Scientist: The target is a metallopeptidase family protein from Bacillota, possibly just one domain of it: MGNLNEKYTIDDVHDMLEEIADTIPDVLFEDLQGGIVLIESAKMHPKSINNNLYINGEYVRNNMYNLIRIYYGSIIKTKGHLPRQQFKDKLEEVLIHEFRHHIEFKCNDFSLIKEDKEYIKKYLERYGK

The starting nanobody, numbered sequentially along its chain, is: DVQLVESGGGLVQPGGSLRLSCAYSGSGIKFFKHDWYRQAPGKERELVAGIRIHDNGGADSTNYADSVKGRFTISRDSAKNTVYLQMNSLKPEDTAVYYCNAETKRGLISIVYWGQGTQVTVSS

Colleague: The structures and every effect on binding come from a model's predictions of the interface, not from measurements.

Scientist: What does S110D do? S110, in the nanobody's CDR3, lies against the target's V37 and forms backbone hydrogen bonds with its strand at I36 and L38.

Colleague: It is predicted to impair binding, and the model cannot place the nanobody with confidence. Aspartate keeps the same backbone groups, so the cost may come from its charge beside the nonpolar V37, on an already acidic target. The starting design remains the template, the best so far, on which each mutant is built.

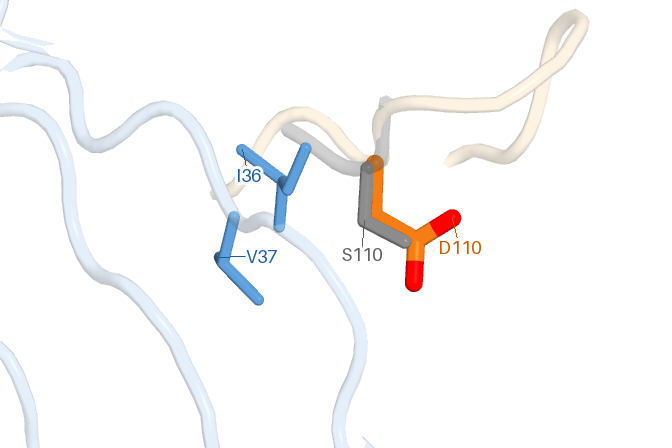
S110D beside the target's I36 and V37, with the old side chain gray, the new one orange and target residues blue. Only one of the repeated predictions is pictured each time, with dashes for its possible hydrogen bonds; the discussion ignores those that don't recur across predictions.

Scientist: How about I111Y? The binder's I111 nestles against the target's I10, H14 and L38.

Colleague: That mutant scores below the template and has no reliable docked structure. Isoleucine sits between the target's helix and strand, where a long aromatic ring with a polar tip probably fits poorly.

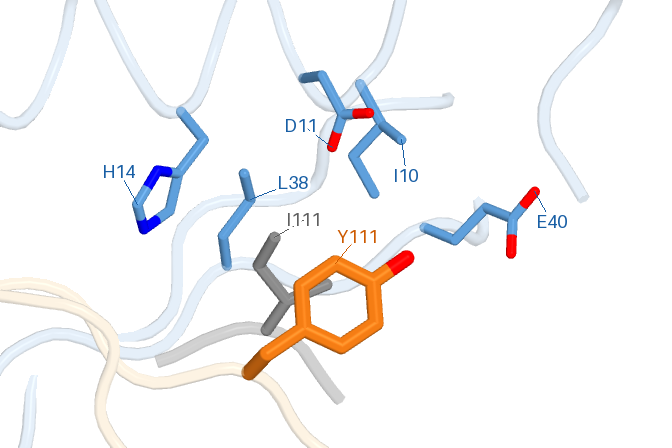
I111Y among the target's I10, H14 and L38.

Scientist: Take R106K/G107F/L108F/S110Y, all in CDR3. R106 rests on and hydrogen-bonds to the target's H14 and forms a salt bridge with D15. G107 only grazes E18, L108 touches A21 and bonds to E18 through backbone, and S110 pairs with the strand.

Colleague: Predicted affinity decreases, and the binding position becomes uncertain. The new aromatic rings could crowd the loop, or lysine could miss arginine's hydrogen bonding, but the changes come together and none can be singled out.

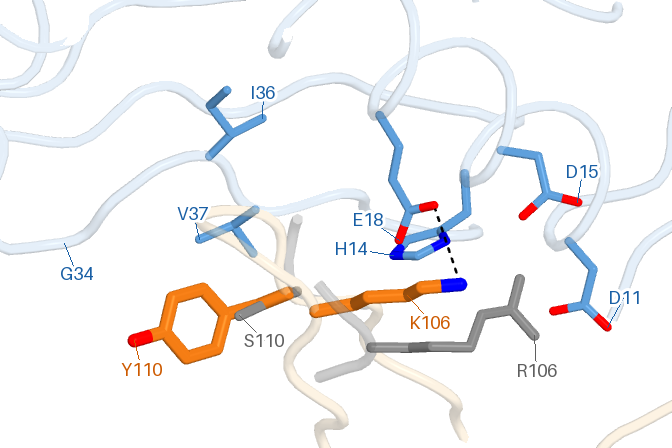
The R106K and S110Y changes, with the target's H14, D15, I36 and V37.

Scientist: And G107R by itself, where glycine hardly reaches the target's E18?

Colleague: Predicted binding is about unchanged, so the template stays. The arginine lies along E18 and forms salt bridges with E18 and D22, while the binder's R106 loses its backbone hydrogen bond to H14. The gain and the loss may offset each other.

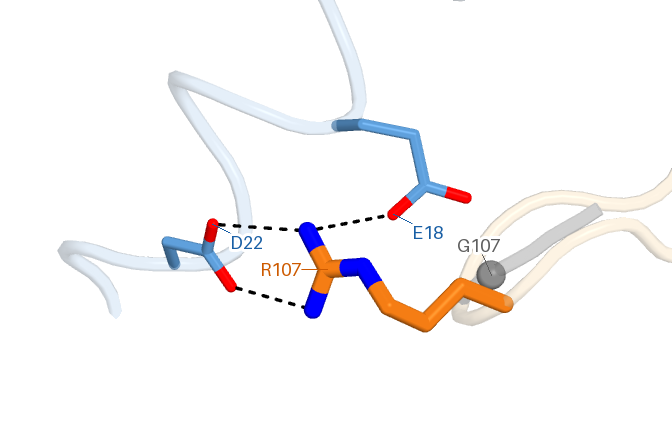
G107R with the target's E18 and D22.

Scientist: What happens with V112I? The binder's V112 leans on the target's V37 and pairs backbone to backbone with L38 and E40.

Colleague: It scores level with the template and is not kept. Isoleucine preserves those contacts and reaches I39, and the binder's W114 gains a backbone hydrogen bond to E40. The extra nonpolar bulk apparently fits without offering much.

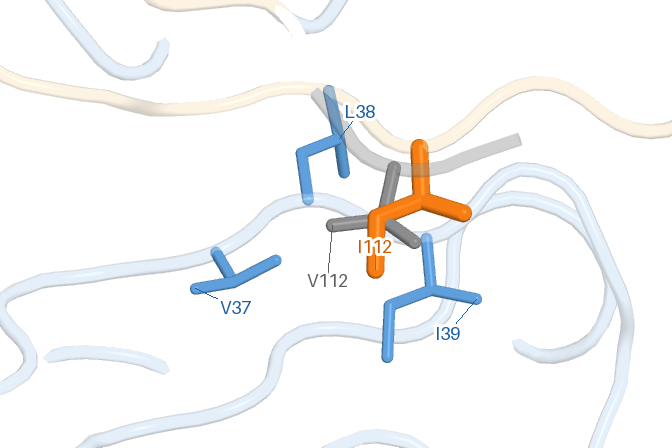
V112I alongside the target's V37, L38 and I39.

Scientist: Consider R106F, replacing the arginine that engages the target's H14 and D15.

Colleague: This is expected to hurt, and no dependable complex emerges. Phenylalanine could still lie against a histidine, but its ring cannot form a salt bridge or donate arginine's hydrogen bonds. That suggests this spot needs more than packing.

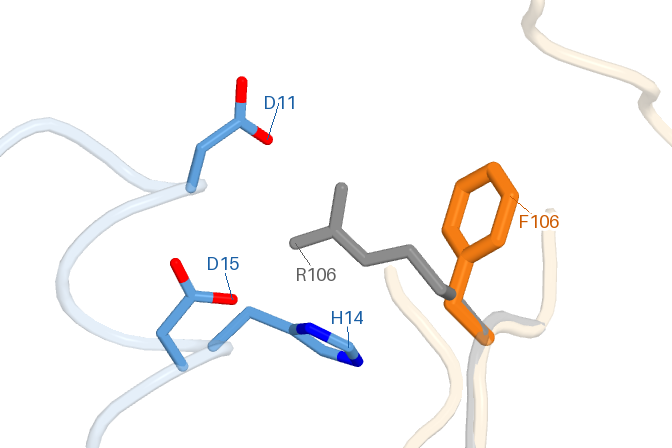
R106F near the target's D11, H14 and D15.

Scientist: What about L108V? The leucine touches A21 on the target's helix and makes a backbone hydrogen bond with E18.

Colleague: Predicted affinity holds roughly steady, and leucine stays in the template. The shorter valine keeps the bond to E18 but no longer reaches A21, so that nonpolar contact seems to contribute little.

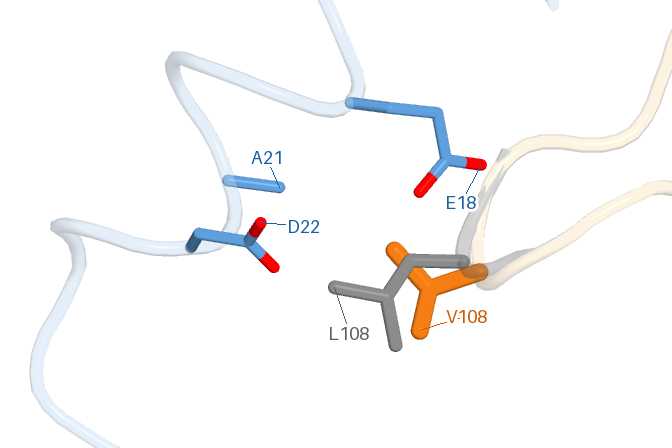
L108V facing the target's E18, A21 and D22.

Scientist: How does G107E fare, at the glycine that just brushes the target's E18?

Colleague: It is predicted to diminish binding, with no trustworthy placement of the nanobody. Arginine is tolerated here, so simply having a side chain is unlikely to be the trouble. More probably, glutamate is repelled by the target's E18 and D22.

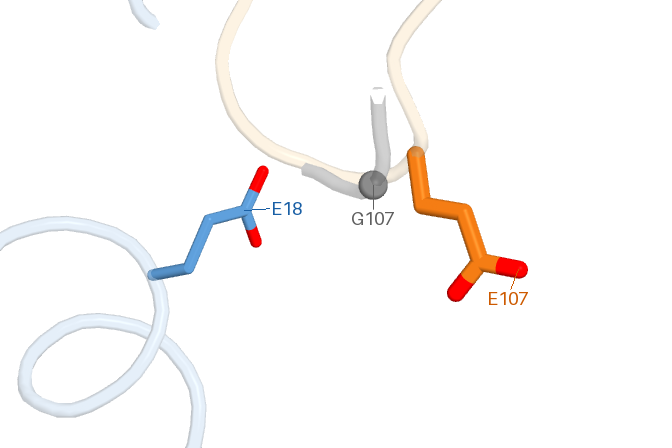
G107E next to the target's E18.

Scientist: Now E103R/I111V/V112A/Y113L, again in CDR3. E103 has marginal contact with the target's V37, and I111 fits against I10, H14 and L38. V112 touches V37 while pairing with the strand, and Y113 rests on E40.

Colleague: The combination scores below the template, and the model settles on no clear arrangement. Shrinking the side chains at 111, 112 and 113 together may leave the interface underpacked, though the charge reversal at 103 could also matter.

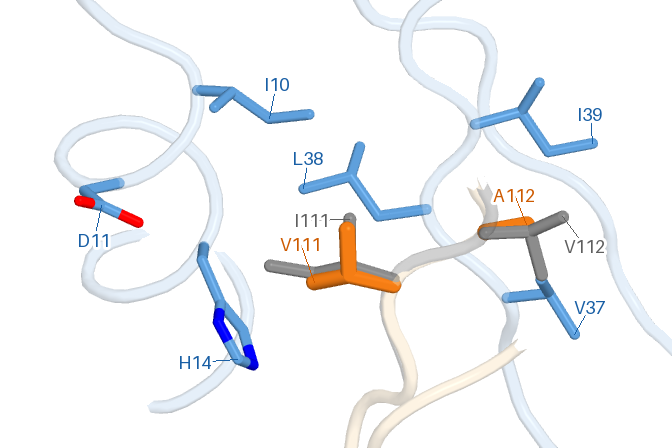
The V112A and I111V changes, with the target's I10, H14, V37 and L38.

Scientist: What does V112T do to the valine that sits on the target's V37 and bonds to L38 and E40?

Colleague: It is expected to make little difference and is not carried forward. Threonine keeps the backbone bond to L38 but loses the one to E40 and the contact with V37. The binder's E103 now rests on V37, which may compensate. Position 112 does not seem to require a purely nonpolar side chain.

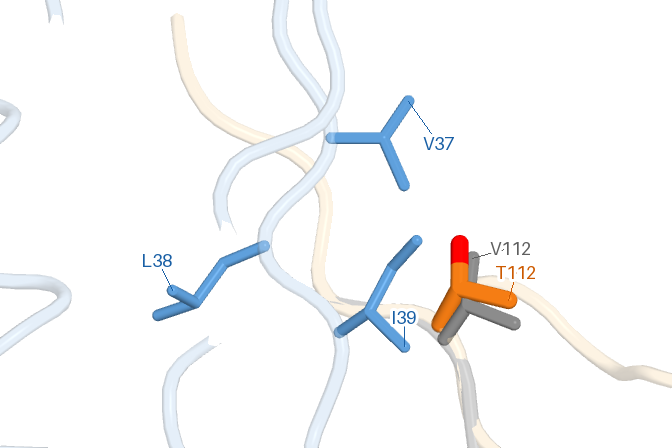
V112T by the target's V37, L38 and I39.

Scientist: And V112N, replacing that same valine on the target's strand?

Colleague: That is predicted to improve binding, and it becomes the template. Asparagine keeps the backbone pairing with L38 and E40 and lies against I39 instead of V37. The binder's framework residue W114 gains a backbone hydrogen bond to E40 and a hydrogen bond to S41. Isoleucine also brings the I39 contact and the W114 bond to E40 without a predicted benefit, so the link to S41 may be what distinguishes asparagine.

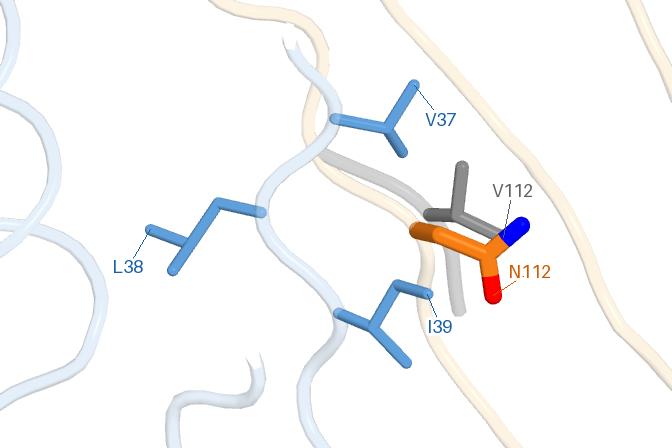
V112N against the target's V37, L38 and I39.

Scientist: On that template, what about G107L/I109F/S110G/Y113V? G107 skims the target's E18. I109 sits among H14, L17, E18 and I36, with backbone bonds to H14 and E18. S110 pairs with the strand and touches V37, and Y113 now rests on I10.

Colleague: Predicted affinity decreases sharply, and there is no credible docked structure. Phenylalanine may be too large for the space between helix and strand, and glycine may loosen the backbone pairing. Either is plausible, but this mutant cannot separate them from the other changes.

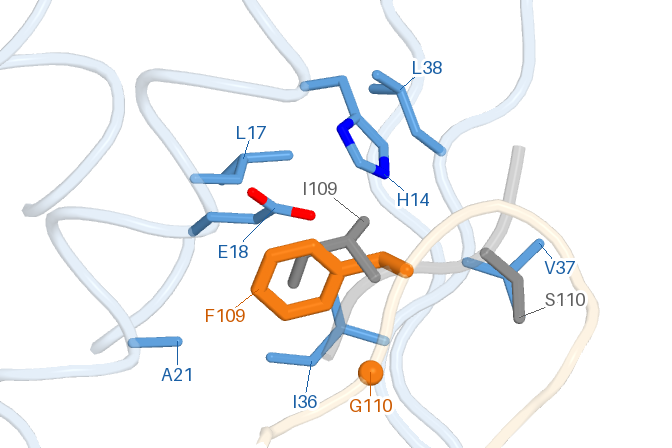
The I109F and S110G changes, with the target's H14, L17, E18, I36 and V37.

Scientist: Then take G107R/L108K/I109V/S110D. In the template, G107 is barely in contact with the target's E18, L108 touches A21, I109 sits between helix and strand, and S110 lies on V37.

Colleague: Together they are predicted to boost binding, so all four join N112 in the template. R107 forms salt bridges with E18 and D22, and K108 forms one with D22 while still touching A21. V109 retains isoleucine's contacts, and D110 keeps the strand pairing but leaves V37. The binder's R106 loses its backbone bond to H14 and a salt bridge it makes with D11 in the previous template.

Matching positive charges to the acidic helix is a likely reason, although no single change can take the credit. Alone in the starting design, G107R is neutral and S110D is expected to hurt, so the surrounding sequence evidently matters.

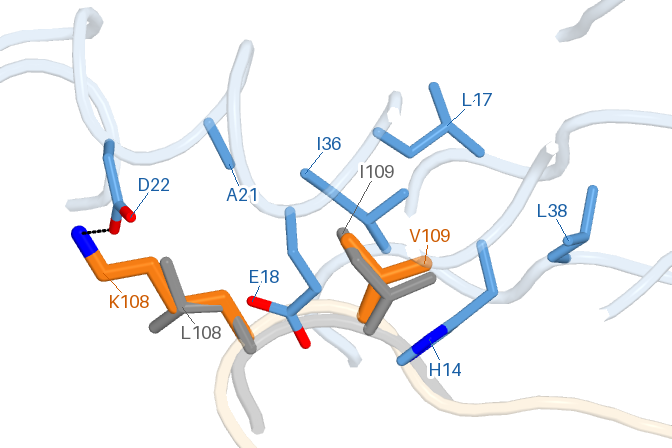
The I109V and L108K changes, with the target's H14, L17, A21, D22 and I36.

Scientist: What follows from D110E? The binder's aspartate meets the target through backbone bonds to I36 and L38.

Colleague: It scores below the template. Glutamate keeps those bonds. Elsewhere, the binder's R106 gains a salt bridge with D11 and a hydrogen bond to H14, and Y113 touches E40, while W114 loses its backbone bond to E40. The longer side chain may shift the loop, but the contacts do not clearly explain the drop.

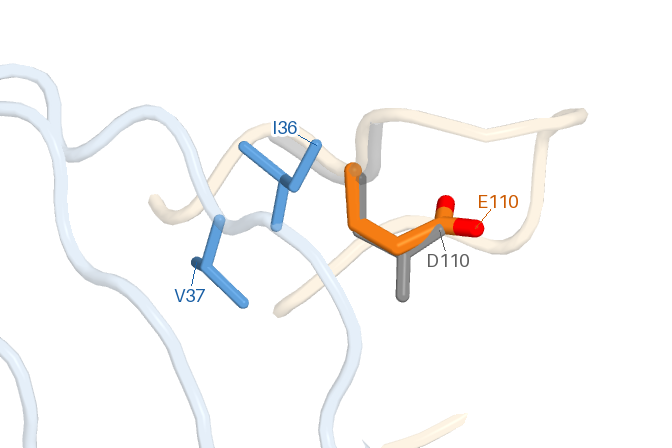
D110E beside the target's I36 and V37.

Scientist: Suppose we go back with R107G, removing the arginine that lies on the target's E18 and bridges to E18 and D22.

Colleague: The reversal is predicted to impair binding. Glycine scarcely contacts E18. The binder's R106 recovers its salt bridge to D11 and backbone bond to H14, and D110 touches V37, but these apparently do not make up the loss. This isolates R107 as useful in the present template, probably through its salt bridges.

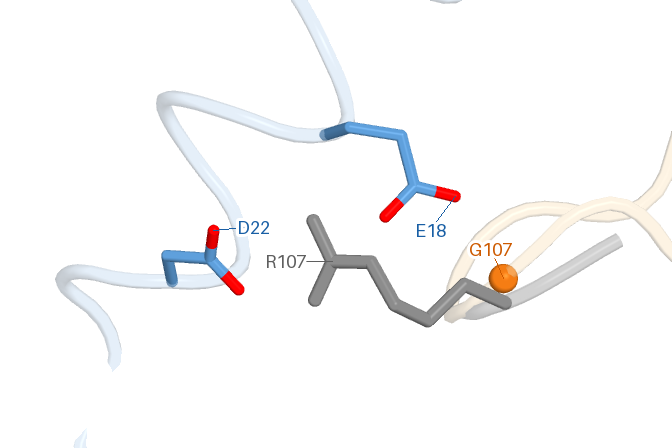
R107G with the target's E18 and D22.

Scientist: What about H34F? That binder histidine is in CDR1 and has no lasting contact with the target.

Colleague: Predicted affinity increases, and F34 enters the template. Phenylalanine makes no consistent target contact either, so the contacts do not explain the gain. It might improve packing within the nanobody and support CDR3, but that is conjecture.

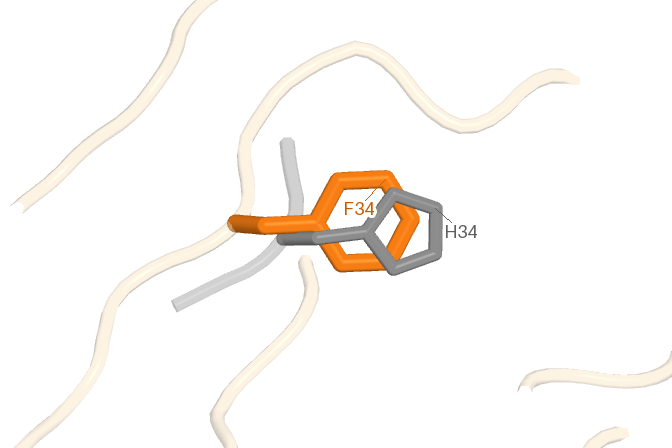
H34F in the nanobody, with no target residue close enough to be drawn.

Scientist: How does R107H compare? The arginine still lies along the target's E18 and forms salt bridges with E18 and D22.

Colleague: It is expected to hurt, so arginine stays. Histidine hydrogen-bonds to E18, including through backbone, but the salt bridges disappear. Being shorter and mostly uncharged at neutral pH, it probably cannot serve both acidic residues as arginine does.

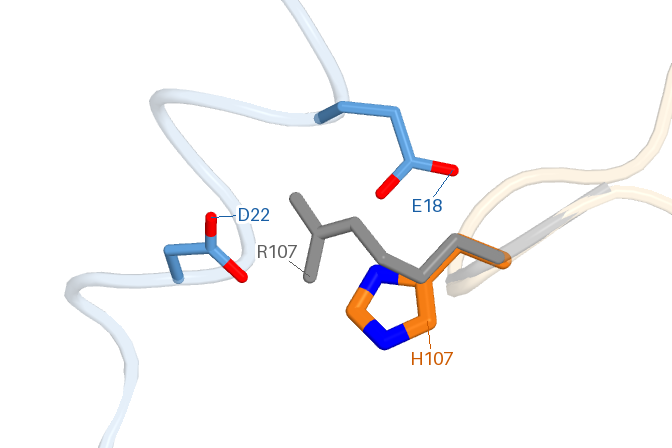
R107H near the target's E18 and D22.

Scientist: And K108A? The binder's lysine touches the target's A21, forms a salt bridge with D22 and has a backbone bond to E18.

Colleague: Predicted binding diminishes, and lysine is retained. Alanine keeps only the backbone bond to E18. Since valine gives up A21 at little predicted cost in the starting design, the lost salt bridge with D22 is the likelier cause.

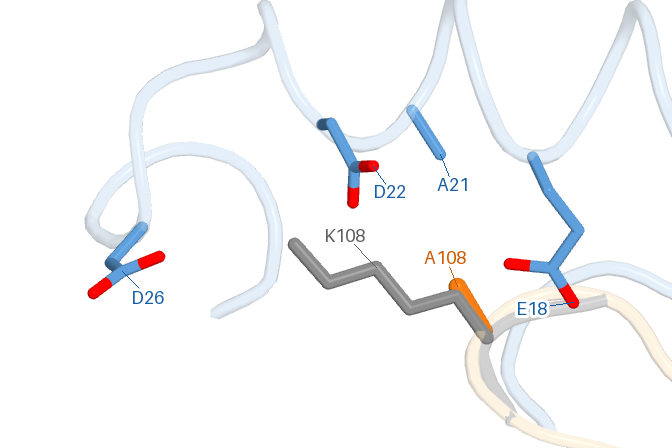
K108A facing the target's E18, A21 and D22.

Scientist: Which design comes out best overall?

Colleague: The one carrying H34F/G107R/L108K/I109V/S110D/V112N, which scores far above the starting nanobody and has a confidently modelled interface. Its sequence is: DVQLVESGGGLVQPGGSLRLSCAYSGSGIKFFKFDWYRQAPGKERELVAGIRIHDNGGADSTNYADSVKGRFTISRDSAKNTVYLQMNSLKPEDTAVYYCNAETKRRKVDINYWGQGTQVTVSS

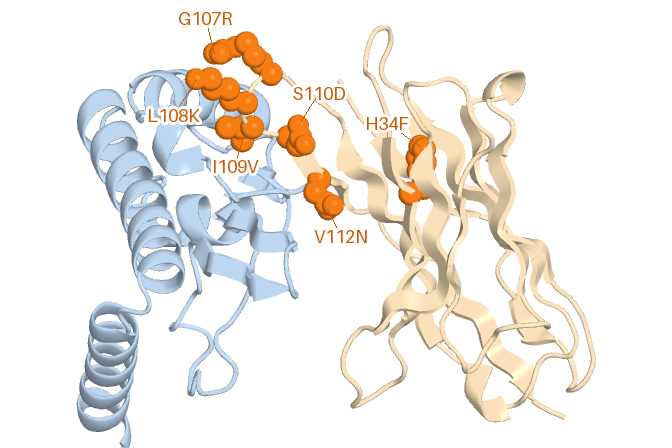
The whole final complex, with the target pale blue, the binder pale orange and the side chains that differ from the start as orange spheres.

Scientist: So what does this target want from a binder?

Colleague: The predictions favor a CDR3 that pairs with the target's strand while presenting positive charge to its acidic helix. Along the strand, binder positions 110 and 112 make backbone bonds to I36, L38 and E40. Asparagine is preferred at 112, with W114 reaching E40 and S41. At 110, aspartate scores above glutamate, but it is accommodated only alongside other changes.

Between helix and strand, the predictions favor branched nonpolar side chains: valine or isoleucine at 109 against the target's H14, L17 and I36, and isoleucine at 111 against I10 and H14. On the helix, they favor arginine at 106 on H14, and arginine at 107 with lysine at 108 facing E18 and D22. Outside the contact surface, phenylalanine is preferred to histidine at 34.

They argue against phenylalanine at 106, tyrosine at 111 and an acid at 107, and against giving up the positive charges at 107 and 108 once that pair is in place.